# Editing an antibody Fv against an Acidobacteriota Rieske domain protein

The surface this antibody covers is a run of strands and loops, flanked by short helices, on a Rieske domain-containing protein from an Acidobacteriota bacterium. It mixes exposed leucines and open backbone with several acidic side chains. All structures and binding changes here are computed predictions, not experimental observations.

Target: MAGNYQELQAKMTWFKAATLDQLKERKKALVCIQGLDILIVYDSGTVHALENICSHEDASLFEGCIEGDDILCPLHSWRFNYKTGSCLTGDDFDLPVYKTKIVNNTIWVDVEE

Starting design: VH: QVQLVQSGAEVKKPGSSVKVSCKASGGTFSGLGISWVRQAPGQGLEWMGWINPSYGKTNYAQKFQGRVIITADESSNTAYMELNSLKSEDTAVYYCAKPDTVTIYGGRRTNLYGLAIWGQGTMVTVSS VL: DIVLTQTPLSLPVSLGDQASISCRSSQSLDNIFIANPIHWYLQKPGQSPKLLIYKISFRLSGVPDRFSGSGSGTDFTLKISRVEAEDLGVYFCSQSSYFPPSTFGAGTKLELK

Folding the sequences together gives this model.
């Protein structure tokens, strides 16, 4: 009995984030999902989601610039690949990325650990 | 945890200026910056402005534009708010306050956005 | 500029009552491109304000679970399920993001009848 109730109460990890039409226009969005600050980036028909807090000194990557596959932190120009989360500026500063999917013009983000 | 310690109370004459200091200890202002908020006796909270020394940016509430100057010294972890051309209506407690970034579930980090850390306040009295 | 309107301005209660405080914004806060969530503060006499609820509904560590925040769009609510003496004081809602400007509601005084 307890196992069945725990399965029914299993935490949902996919959340609605934005519409694809909104994101195409602006290239990036900053959303709060389950208390997390998630940067969403549009790239030529695909959508990418990553941590918005720059690992260097906590600046908002949403306020930075996109150059190719990278997002540049507005503070000290630290560079991150938004598809992989890889930090190109310093070792051991990679950012978490999140799975995404698009269903009927709605972008979903999986905040699973 | 970061603590914010402000300079002591001041009594000023109309037309003069006041400069209040706010020193951070146990951490820095870093990418979050610091705000100044005042509260007149018996009144609500009024946001005055903000500085982020790392961005080299300031932003002032329109009401105070031209009278307030907010600066910071990263080497001493100290922010300053100077209010010029004081009037009796400027009698208030002046607070410095900042957001915080915390670790939440799963080791993830989040910015509280809200002003999580407040100084003790500095009473400024403007009287003739 | 966002204006926050709190109601009521004074809320007389008996200990053990449920209390409900409203904060209404002059424009919708559902915008994913400018995250300006509502936060809630309590200021007790002679003290600095203390953050209780951030990002609409998340309690800061150490805040009792009798406090809950909710809302979306323009309408936001702080509830106290069972008022205790330590809960008395002035409650402020505010909105802010990584960057200014920030705004505050006028406050709601929670006081004994």
């Amino acid at each position: 009995m307890a196992g069945n109730y725990q399965e029914l109460q299993a935490k949902m990890t996919w959340f609605k984030a934005a519409t694809l039409d909104q994101l195409k226009e602006r290239k990036k969005a900053l959303v709060c999902i389950q208390g997390l600050d998630i940067l969403i980036v549009y790239d030529s028909g695909t959508v990418h989601a990553l941590e918005n807090i720059c690992s260097h000194e906590d600046a908002s990557l949403f306020e930075g610039c996109i150059e190719g596959d990278d997002i540049l932190c507005p503070l000290h120009s630290w560079r991150f690949n938004y598809k992989t989360g890889s930090c190109l500026t310093g070792d051991d500063f990679d950012l978490p990325v999140y799975k995404t999917k698009i269903v009927n013009n709605t972008i979903w983000v999986d905040v699973e650990e | 945890q970061v603590q914010l310690v402000q300079s002591g109370a001041e009594v000023k004459k109309p037309g003069s200026s006041v400069k209040v200091s706010c020193k951070a200890s146990g951490g820095t202002f870093s990418g979050l910056g610091i705000s100044w908020v005042r509260q007149a006796p018996g009144q609500g909270l009024e946001w005055m402005g903000w500085i982020n020394p790392s961005y080299g940016k300031t932003n002032y509430a329109q009401k105070f534009q031209g009278r307030v100057i907010i600066t910071a010294d990263e080497s001493s972890n100290t922010a300053y708010m100077e209010l010029n051309s004081l009037k009796s209506e400027d009698t208030a407690v002046y607070y410095c306050a900042k957001p915080d970034t915390v670790t939440i579930y799963g080791g993830r980090r989040t910015n509280l956005y809200g002003l999580a850390i407040w100084g003790q306040g500095t009473m400024v009295t403007v009287s003739s | 500029d966002i204006v926050l309107t709190q109601t009521p301005l004074s809320l007389p209660v008996s200990l053990g009552d449920q209390a409900s405080i409203s904060c209404r914004s002059s424009q919708s806060l559902d915008n994913i491109f400018i995250a300006n969530p509502i936060h809630w503060y309590l200021q007790k006499p002679g003290q600095s304000p203390k953050l209780l609820i951030y990002k609409i509904s998340f309690r800061l560590s150490g805040v009792p679970d009798r406090f809950s925040g909710s809302g979306s769009g323009t309408d936001f609510t702080l509830k106290i399920s069972r008022v205790e003496a330590e809960d008395l004081g002035v409650y402020f809602c505010s909105q802010s993001s990584y960057f200014p400007p920030s705004t505050f509601g006028a406050g709601t005084k929670l006081e004994l009848k």

Residues are numbered sequentially along each chain, not by an antibody numbering scheme. Binder residues are labelled heavy or light.

## Step 1: CDR-H3

With heavy G106Y + R108Y + R109F, the binder is predicted to grip the target far less well, so the starting design remains the running best. Heavy Gly106 only grazes the target, but heavy Arg108 hydrogen-bonds to the backbone of target Val111 and Glu112, and heavy Arg109 forms a salt bridge with target Asp58. The variant cannot be placed reliably, though losing both positive charges beside an acidic surface is a plausible cause.

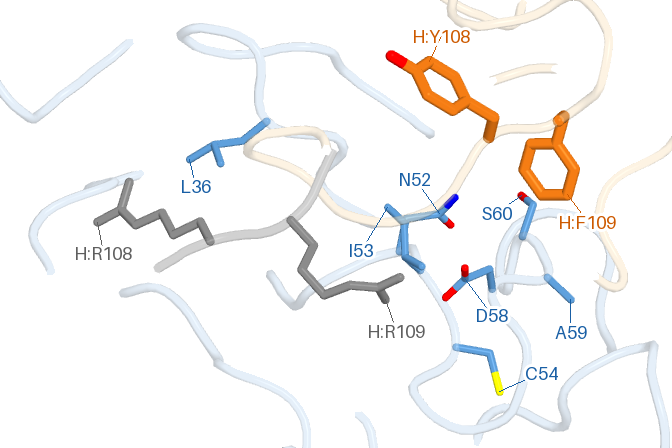
Heavy R108Y + R109F, laid onto the earlier design's pose near target Leu36, Ile53 and Asp58, with old side chains gray, new ones orange and target residues blue. Each close-up shows one of several predicted models, with close polar atoms joined by dashes; some don't hold up in repeat predictions, and the text doesn't count them.

## Step 2: CDR-H3 and CDR-L2

The heavy R108P + T110S + light F58W variant seems, by prediction, to bind less strongly than the running best and is dropped. Originally, heavy Thr110 hydrogen-bonds to the backbone of target Gly35, and light Phe58 lies against target Gln34 and Gly35. The new pose is uncertain, but proline cannot supply the side-chain hydrogen bonds of heavy Arg108.

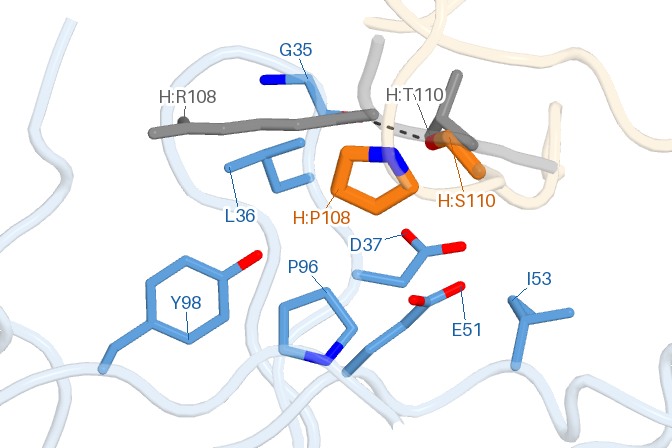
Heavy R108P + T110S, with target Gly35, Leu36, Asp37 and Tyr98.

## Step 3: CDR-H3, CDR-L1 and CDR-L2

The heavy G106S + light I32L + F58I variant shows much poorer predicted binding and is discarded. The edits alter light Ile32, which rests on target Ala18, remove the ring of light Phe58 and replace a flexible loop glycine. Without a trustworthy pose, the contacts cannot explain the loss.

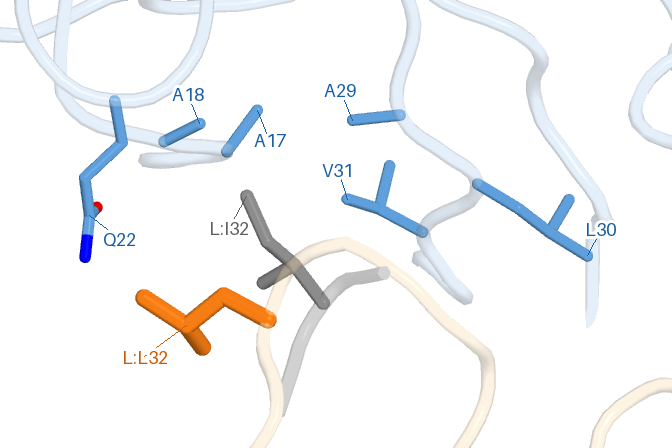
Light I32L, with target Ala18, Gln22 and Ala29.

## Step 4: CDR-H2 and CDR-L3

Heavy Y55R + light Y98P + F99S is predicted to improve affinity and becomes the running best. Heavy Arg55 keeps the tyrosine's contact with target Pro74 but not Ala59. Light Pro98 still meets target Leu30 and Ser60, giving up hydrogen bonds to target Asp37 and Asn52. Light Ser99 hydrogen-bonds to target Glu63, which phenylalanine only leaned against. A polar partner for that carboxylate and added positive charge may both help.

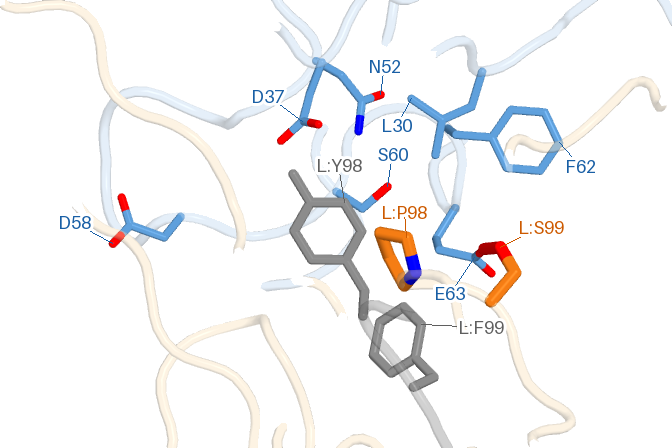
Light Y98P + F99S, with target Leu30, Ser60 and Glu63.

## Step 5: CDR-H1 and CDR-H3

Against the running best, heavy S30D + I104L + T110S is computed to be weaker and is not kept. Heavy Ser30 just reaches target Glu57, while aspartate there puts a negative charge near target Asp58, probably causing repulsion. Heavy Leu104 loses isoleucine's fit against target Gly35, and neighbouring heavy Tyr105 lets go of target Gln34. Heavy Ser110 preserves threonine's hydrogen bond.

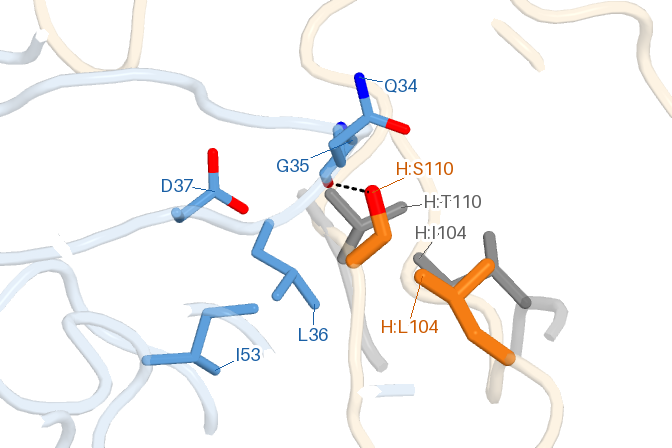
Heavy T110S + I104L, with target Gln34, Gly35 and Leu36.

## Step 6: CDR-H3 and CDR-L3

With heavy Y105F + N111S + light P98Y, the modelled grip is far worse, and the running best stands. Lacking a hydroxyl, heavy Phe105 loses the hydrogen bond to the backbone of target Gln34 and mostly leaves the surface. Heavy Ser111 keeps asparagine's backbone bond to target Asp37. Light Tyr98 trades target Leu30 and Ser60 for Phe62 and Glu63, while light Ala35 loses its backbone bond to target Leu30. The damage may reflect a shift across both chains.

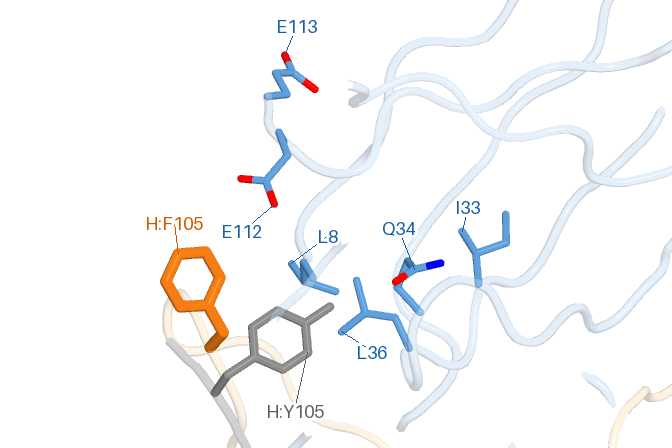
Heavy Y105F, with target Gln34, Leu36, Glu112 and Glu113.

## Step 7: CDR-H1, CDR-L1 and CDR-L3

The heavy I34V + light A35P + P98Y variant appears in the model to bind more strongly and becomes the running best. Heavy position 34 stays clear of the target with either residue. Light Pro35 replaces alanine's backbone bond to target Leu30 with close packing along Leu30, Val31 and Cys32. Light Tyr98 now spans target Leu30, Ser60, Phe62 and Glu63, taking over the Glu63 hydrogen bond from light Ser99. The same tyrosine appears in step 6, so its value probably depends on its neighbours.

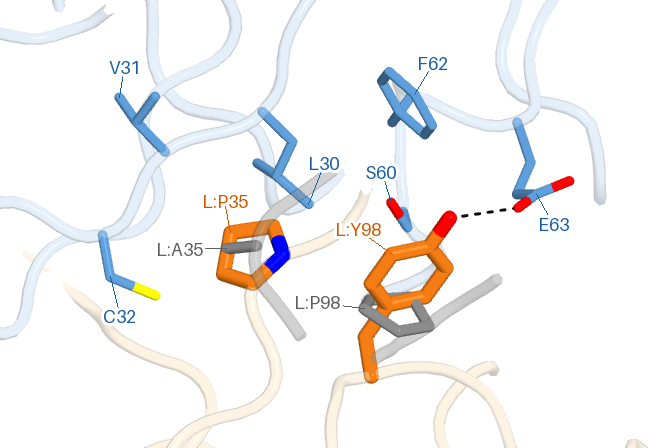
Light P98Y + A35P, with target Leu30, Val31, Cys32, Phe62 and Glu63.

## Step 8: CDR-H1, CDR-L2 and CDR-L3

The heavy S30A + light F58P + Y98L variant shows far poorer computed binding and is set aside. Heavy Ala30 gives up only glancing contacts. Light Pro58 hardly reaches the patch phenylalanine covered, and light Leu98 retains only target Leu30, losing the hydrogen bond to target Glu63. The missing rings likely outweigh a new salt bridge between heavy Arg55 and target Glu63.

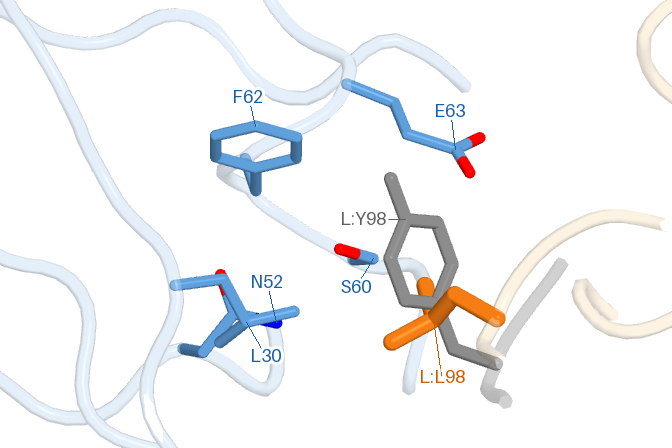
Light Y98L, with target Leu30, Ser60, Phe62 and Glu63.

## Step 9: CDR-H2 and CDR-H3

Heavy S54G + I104P + N111S leaves predicted affinity about where it is, so the running best is retained. Heavy Pro104 meets target Leu36 as isoleucine does, while heavy Gly54 and Ser111 loosen contacts with target Leu75 and Ile53, respectively. Heavy Thr101 loses its hydrogen bond to target Asp58, but heavy Lys57 gains a salt bridge with target Glu63. Gains and losses seem to cancel.

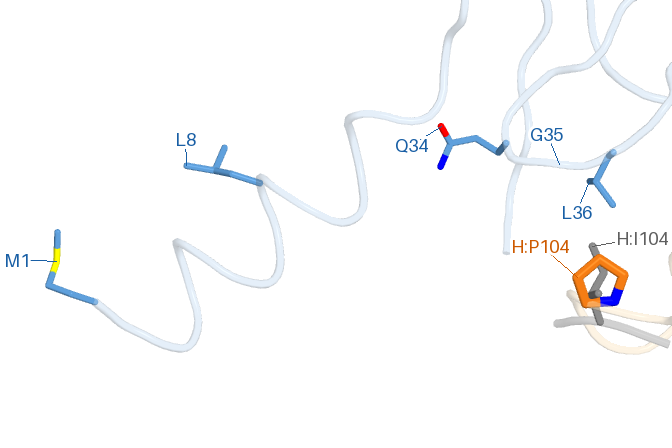
Heavy I104P, with target Gln34, Gly35 and Leu36.

## Step 10: CDR-H3, CDR-L1 and CDR-L2

Compared with the running best, heavy T101G + light I34V + F58P is predicted to be much weaker and is dropped. Each edit shrinks a side chain and breaks its contact: heavy Thr101 with target Ile53 and Asp58, light Ile34 with target Phe62, and light Phe58 with target Gln34 and Gly35. The combined loss of contact area is the likely cause.

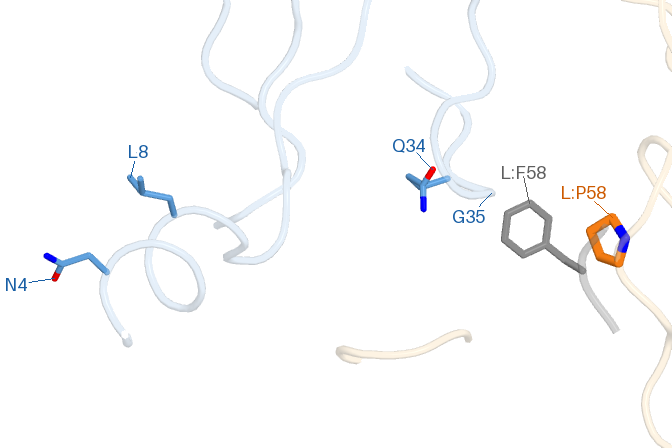
Light F58P, with target Gln34 and Gly35.

## Step 11: CDR-H1, CDR-H2 and CDR-L2

With heavy G31V + S54I + light S61W, the binder is expected to grip less well, and the edits are left behind. Heavy Val31 touches target Ala59 but loses glycine's backbone hydrogen bond to target Glu57, perhaps because a branched side chain hinders close approach. Heavy Ile54 makes less contact with target Leu75 than serine does. Light position 61 stays off the target either way.

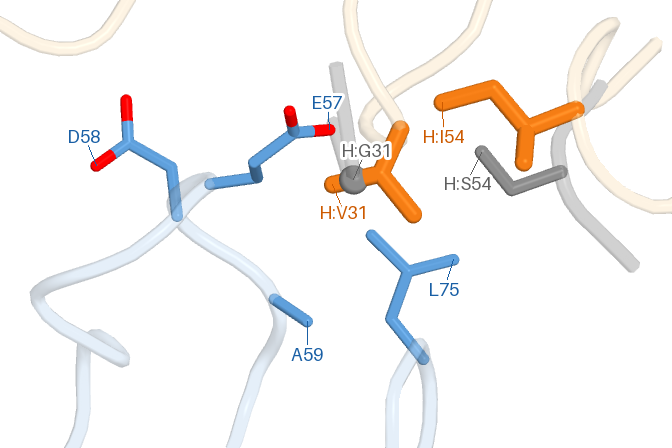
Heavy G31V + S54I, with target Glu57, Ala59 and Leu75.

## Step 12: CDR-H3 and CDR-L2

The heavy T110F + Y113W + light K55Q variant seems, by prediction, to bind far less strongly than the running best and is discarded. Heavy Phe110 rests on target Gly35 and Leu36 but loses threonine's hydrogen bond. Heavy Trp113 keeps tyrosine's bond to target Asp37 and also reaches Leu30. Light Gln55 loses lysine's salt bridge to target Asp37 and its bond to the Gly35 backbone. Extra packing apparently cannot replace these polar links.

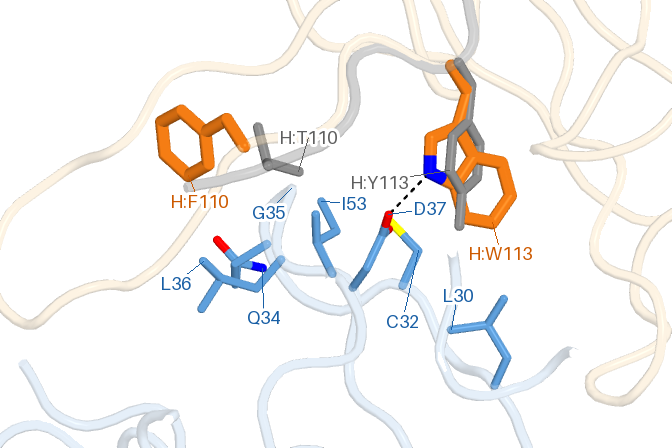
Heavy T110F + Y113W, with target Leu30, Gly35, Leu36 and Asp37.

## Step 13: CDR-H2, CDR-H3 and CDR-L2

The heavy K57R + R109M + light R59N variant shows much poorer modelled binding and is not kept. Heavy position 57 and light position 59 are marginal to the interface before and after. Neutral heavy Met109 only skims the surface and cannot make arginine's salt bridge with target Asp58, the likeliest reason for the loss.

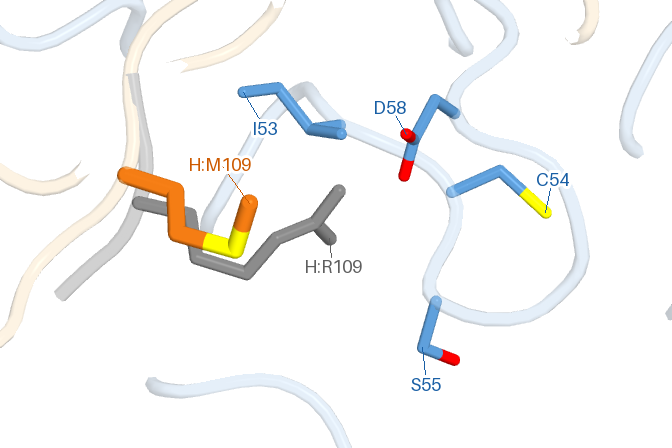
Heavy R109M, with target Ile53 and Asp58.

## Step 14: CDR-H2, CDR-H3 and CDR-L1

Heavy N52G + Y113F + light I34V is predicted to weaken affinity, leaving the running best in place. Heavy Phe113 still lies against target Cys32 and Asp37 but lacks the hydroxyl that bonds to Asp37. Heavy Gly52 loses a faint contact with target Leu75, from which heavy Ser54 and Arg55 also withdraw. Light Val34 keeps touching target Phe62 this time, pointing to the heavy edits as the probable cause.

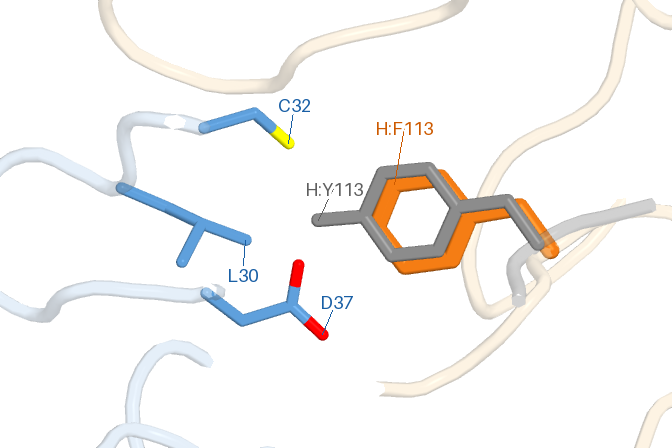
Heavy Y113F, with target Leu30, Cys32 and Asp37.

## What this target wants from a binder

The best design overall comes from step 7 and carries heavy I34V + Y55R + light A35P + F99S, with light Tyr98 restored. Its predicted binding is far better than the start's, and its modelled interface is moderately confident.

Final design: VH: QVQLVQSGAEVKKPGSSVKVSCKASGGTFSGLGVSWVRQAPGQGLEWMGWINPSRGKTNYAQKFQGRVIITADESSNTAYMELNSLKSEDTAVYYCAKPDTVTIYGGRRTNLYGLAIWGQGTMVTVSS VL: DIVLTQTPLSLPVSLGDQASISCRSSQSLDNIFIPNPIHWYLQKPGQSPKLLIYKISFRLSGVPDRFSGSGSGTDFTLKISRVEAEDLGVYFCSQSSYSPPSTFGAGTKLELK

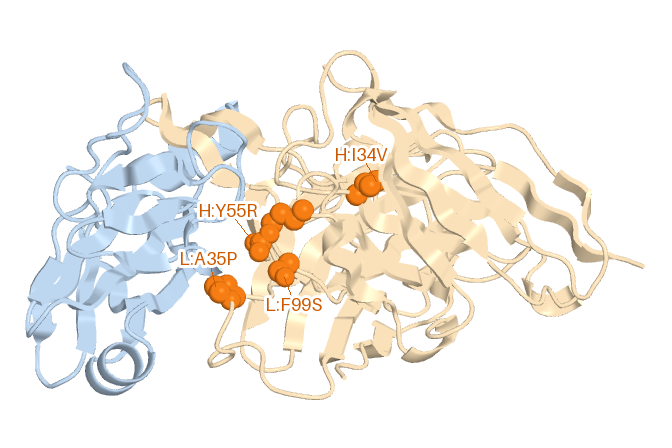
The whole final complex, with the target pale blue, the binder pale orange and side chains that differ from the start as orange spheres.

Because edits always come in groups, each position's importance is an inference. The predictions favor positive charges and hydrogen-bond donors facing the target's acids: heavy Arg109 at Asp58, and light Lys55 and heavy Tyr113 at Asp37. They also favor donors for exposed target backbone, such as heavy Thr110 at Gly35 and heavy Arg108 at Val111, and a small heavy Gly31 beside Glu57.

For packing, they favor light Phe58 over target Gln34 and Gly35, and light Pro35 along target Leu30 to Cys32, paired with light Tyr98 reaching target Phe62 and Glu63. They disfavor negative charge near target Asp58, removal of the CDR-H3 arginines or tyrosine hydroxyls, and trading polar links for bulk.